The starting design is a helical minibinder of 94 residues that lays its first helix across a mostly helical surface of a Pseudomonas tetratricopeptide repeat protein, with helices 2 and 4 adding supporting contacts. The structures and effects on binding described here all come from computational prediction, not from measurement.

Target sequence: MPSTPVLSALFLLFSTFTAPSALAGERSVPTRSNNASTVLIETASQQYADGQLDQAAATLERALHIQPNNPATLHYLGVLRLQQGQYEQAETLALRSNLRVGNNHALRSRNLQLIEAAHKAQGSGMLPTAAH

Starting binder sequence: SKDKLQSLLAELFFIKYEVKKALREPGGEKEAKKRLKEARDAIRSSEIPEGAKKAAQDFKDAVPDDDDATEEELQEALKLLNAVVEALKAVLSQ

On helix 1, the binder's A10 and F13 rest against target I41, and F13 also meets target E42. Binder F14 sits among the target's A44, S45, Y48, L60 and Y76. Polar contacts surround these: binder E11 hydrogen-bonds to target N104, binder E11 and E38 both form salt bridges with target R110, and binder K89 pairs with target E42. Each variant is made from, and compared with, the best design so far, the incumbent.

F13E is predicted to be harmless, with no real gain. The phenylalanine touches target I41 and E42, whereas the glutamate gives up I41 and puts its negative charge beside E42. Elsewhere, binder E11 loses its salt bridge to target R110, and binder E18 gains a hydrogen bond to target Y76. That new contact may offset an otherwise unpromising exchange. The starting design remains the incumbent.

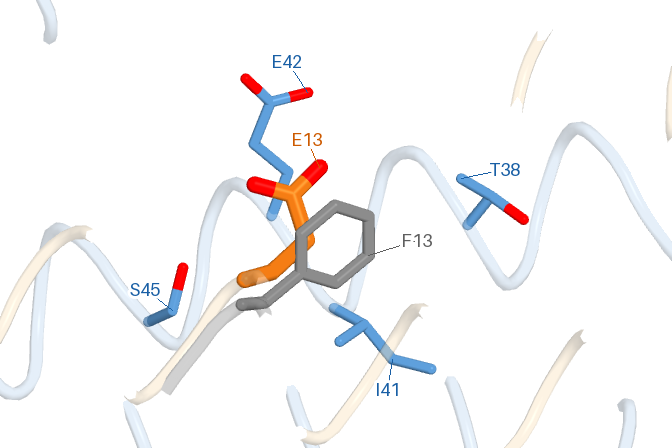
F13E beside target I41 and E42, with the old side chain in gray, the new one in orange and target residues in blue. Throughout, dashed lines are the polar contacts of just the one model drawn; the text counts only contacts that most of the models share.

With F14L, the modelled interaction gets weaker. Leucine is still hydrophobic, but of the target residues surrounding the phenyl ring it keeps only Y76, letting go of A44, S45, Y48 and L60. It probably lacks the reach and flat surface to fill this pocket, and F14 stays.

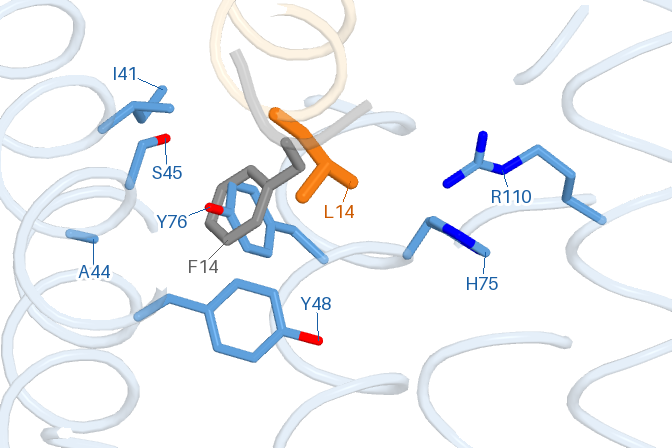
F14L among target A44, S45, Y48 and Y76.

F14K is also predicted to bind worse and is set aside. Lysine likewise touches only target Y76. Its length seems to be no substitute for the ring's breadth, and its charge is probably poorly accommodated in a largely nonpolar site.

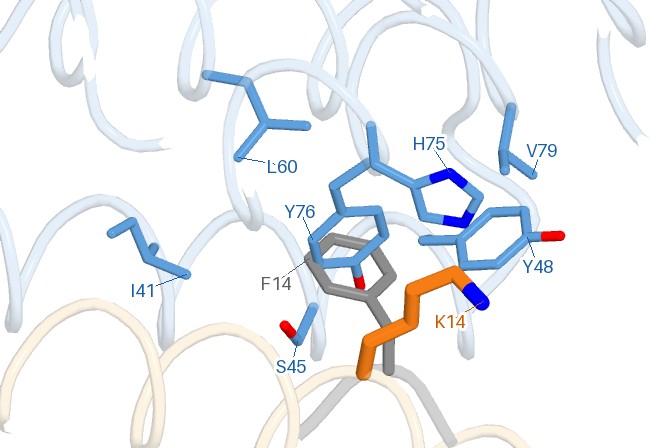
F14K with target S45, Y48, L60 and Y76.

A10I is predicted to be harmful. The alanine contacts just target I41, while isoleucine reaches A72 and Y76 as well. However, binder S7 comes off target P71 and binder E11 loses its hydrogen bond to target N104, even as binder K21 picks up target A49. The branched side chain may keep the helix from seating properly, so alanine is retained.

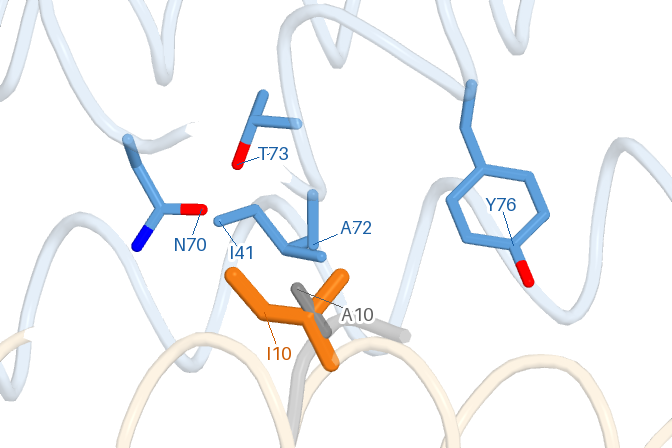
A10I facing target I41, A72 and Y76.

A10K is predicted to be severely damaging and is dropped. Lysine keeps the contact with target I41, adds N70, and hydrogen-bonds to S37 and Q67, but the binder shifts on the target. As with isoleucine, extra contacts bring no benefit, which suggests there is little room here.

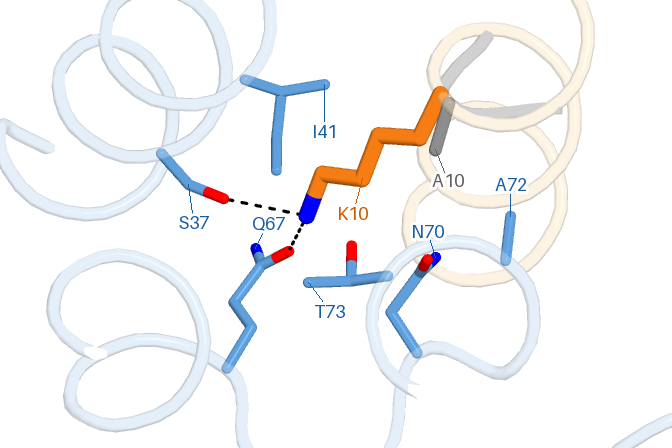
A10K near target S37, I41, Q67 and N70, with the old binder superimposed on the new pose.

The F13K variant is predicted to bind far worse. Where phenylalanine lies against target I41 and E42, the lysine cannot be assigned contacts, because the binder is no longer placed with any certainty. Charge alone would favor lysine over glutamate next to E42, yet glutamate is the one tolerated, and the contacts do not explain why. The incumbent is unchanged.

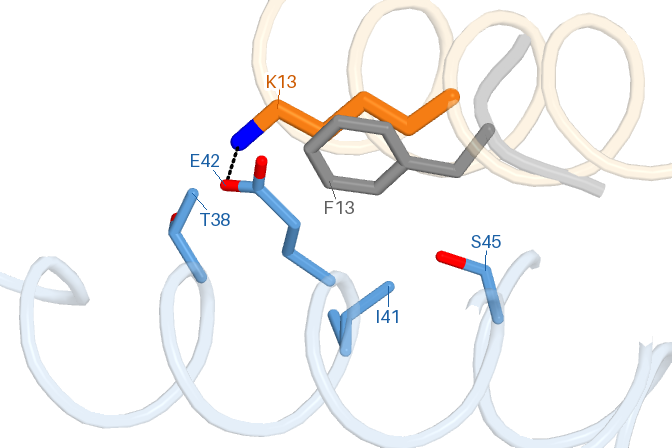
F13K shown with target T38, I41, E42 and S45.

E11I leaves the modelled interaction about as strong as before. The hydrogen bond to target N104 and the salt bridge to R110 give way to nonpolar contact with target L107, and binder E86 now lies near the like charge of target E42. The glutamate's polar contacts thus appear replaceable, but the mutation is not carried forward.

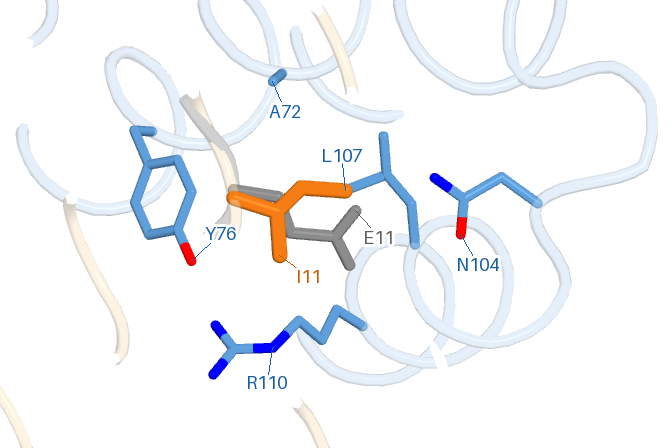
E11I beside target N104, L107 and R110.

F13I is predicted to be helpful and becomes the incumbent. Isoleucine touches the same target residues as phenylalanine, I41 and E42, so the visible differences lie elsewhere. Binder F14 trades target A44 and Y48 for I41, and binder K21 reaches target A49. A more compact hydrophobic side chain may let the helix settle more favorably while keeping I41 covered.

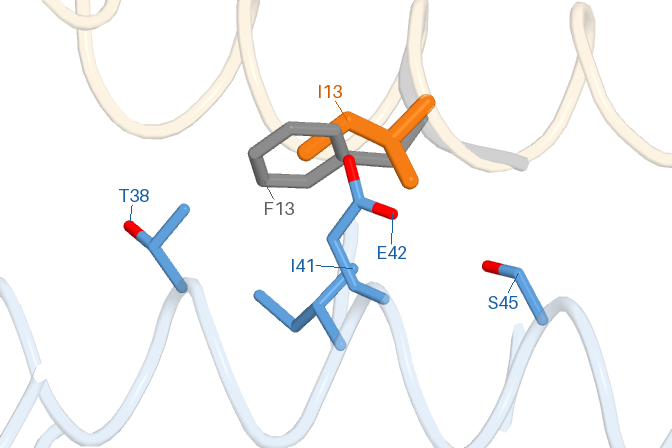
F13I against target I41 and E42, with the old binder overlaid on the new pose.

On this background, K21Y is predicted to bind worse. Tyrosine preserves the lysine's contact with target A49 and extends to target D50, forming a hydrogen bond there. These contacts do not account for the decline, although losing a positive charge in the neighborhood of D50 could contribute. K21 is kept.

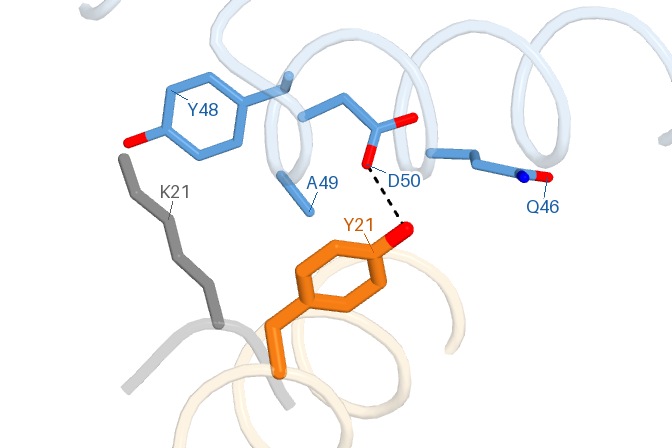
K21Y next to target A49 and D50.

D41F, on binder helix 2, is predicted to be tolerated, with little change either way. The aspartate only grazes target A106, whereas the ring rests against it, and binder F14 regains target A44. Covering one small side chain away from the main pocket probably adds too little to matter, and the incumbent stands.

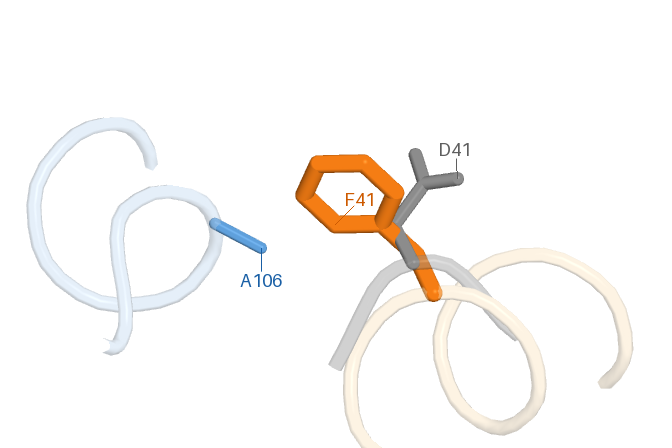
D41F alongside target A106.

The modelled interaction gets much weaker with E11R. In the incumbent, the glutamate hydrogen-bonds to target N104. Arginine loses that bond and brings a positive charge close to target R110. Since isoleucine also forfeits the bond at no evident cost, repulsion is the likelier cause. The mutation is discarded.

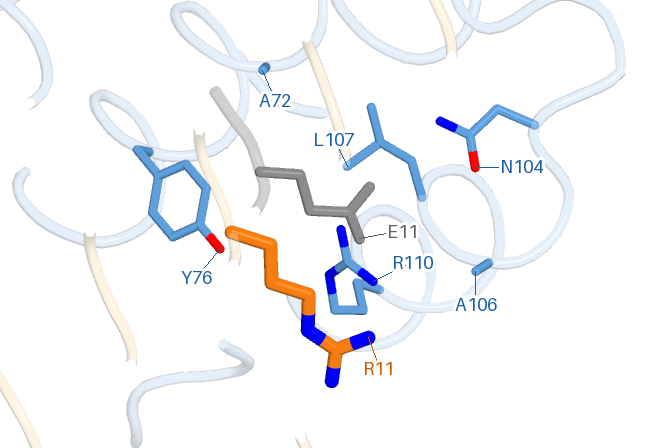
E11R with target N104, L107 and R110.

K89Y, on binder helix 4, is predicted to be very harmful. The lysine lies along target T38 and forms a salt bridge with E42. Tyrosine holds on to T38 and reaches target R32, but cannot supply the charge pair. The binder also moves, and its Q6 loses contact with target N34. The salt bridge may help hold the binder's orientation, and K89 stays.

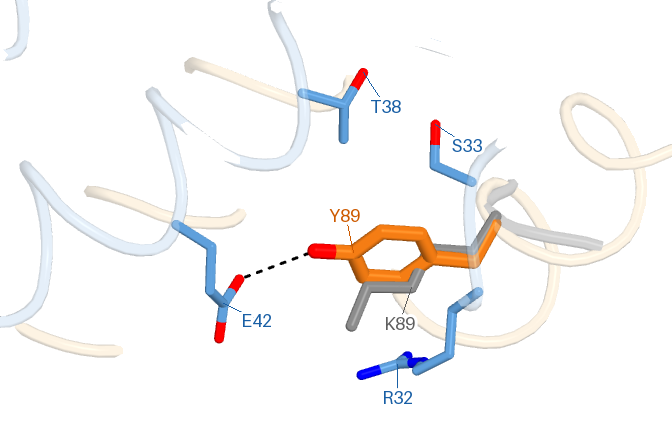
K89Y near target R32, T38 and E42, with the old binder aligned to the new pose.

F14A is predicted to bind far worse and is not kept. The incumbent's ring spans target I41, S45, L60 and Y76, while a methyl group reaches only Y76, presumably leaving the pocket mostly empty. Together with the leucine and lysine variants, this points to F14 as an anchor.

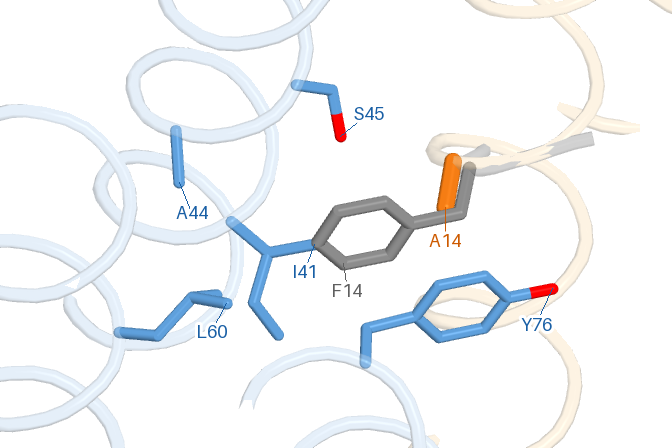
F14A among target I41, S45, L60 and Y76.

K21E weakens the modelled interaction. Lysine rests on target A49, which glutamate scarcely reaches. That loss cannot be the whole story at this position, since tyrosine keeps the contact and also fares worse. Both remove the positive charge, so the charge may be useful here, and lysine remains.

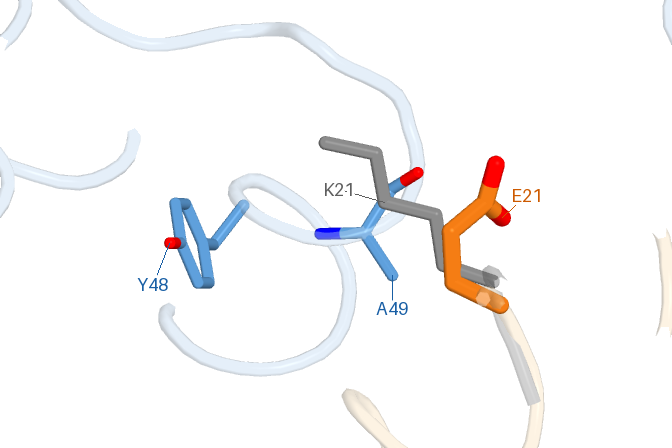
K21E beside target Y48 and A49.

A10K, now in the presence of I13, is again predicted to be damaging, though the drop is smaller. Beyond the alanine's contact with target I41, lysine touches S37 and hydrogen-bonds to Q67. These additions apparently still fail to repay the cost of fitting a long, charged side chain into a tight spot, so A10 stays.

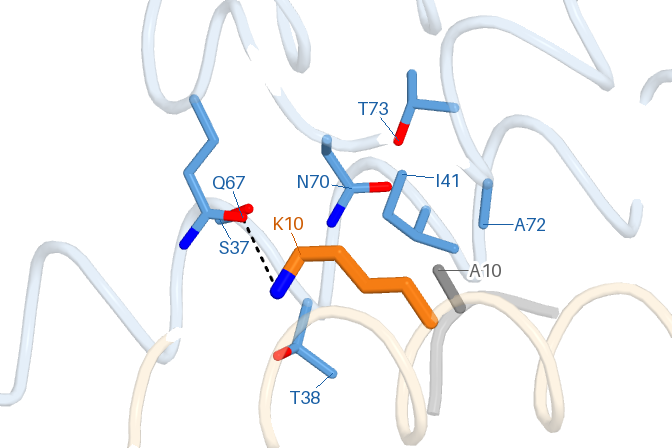
A10K facing target S37, I41 and Q67.

E11Y is predicted to be advantageous and is carried forward. In place of the glutamate's hydrogen bond to target N104, tyrosine lies against target A72, N104 and L107. The ring probably succeeds by covering more of this patch than isoleucine does, without the charge that arginine brings near target R110.

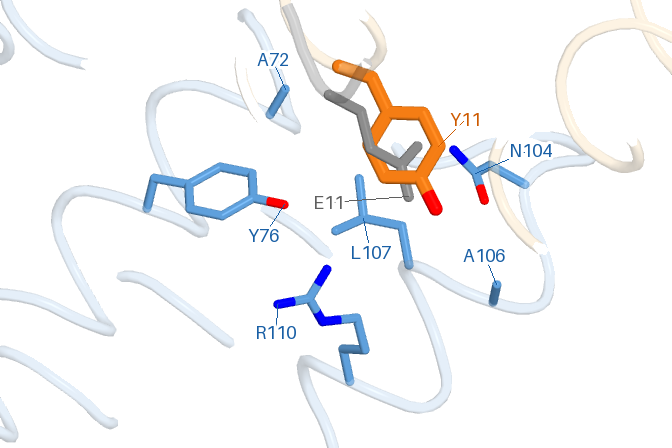
E11Y among target A72, N104 and L107.

The best design of the series is therefore E11Y/F13I, which is predicted to bind far better than the starting design and has a confidently modelled interface.

Its sequence is: SKDKLQSLLAYLIFIKYEVKKALREPGGEKEAKKRLKEARDAIRSSEIPEGAKKAAQDFKDAVPDDDDATEEELQEALKLLNAVVEALKAVLSQ

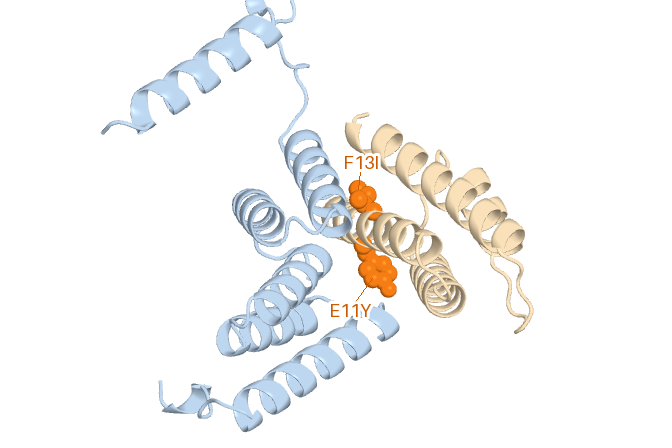
The whole final complex, with the target in pale blue, the binder in pale orange and the side chains changed by E11Y/F13I as orange spheres.

Against this target, the predictions favor a first helix whose side chains are closely matched in size to the surface beneath them. Binder position 14 wants a large hydrophobic ring, here phenylalanine, against target I41, S45, L60 and Y76. Position 10 is best left as a small alanine over target I41, position 13 prefers a compact, branched isoleucine, and position 11 does best with tyrosine spread across target A72, N104 and L107.

Around this core, the predictions favor complementary charges. In the final model, binder K16 and K89 pair with target E42, and binder E18 and E38 with target R110, although of these only K89 is tested by mutation. Lysine is also preferred at binder position 21. The changes to avoid are bulk at binder position 10, loss of the ring at 14, a positive charge at 11 or 13, and removal of the lysines at 21 and 89.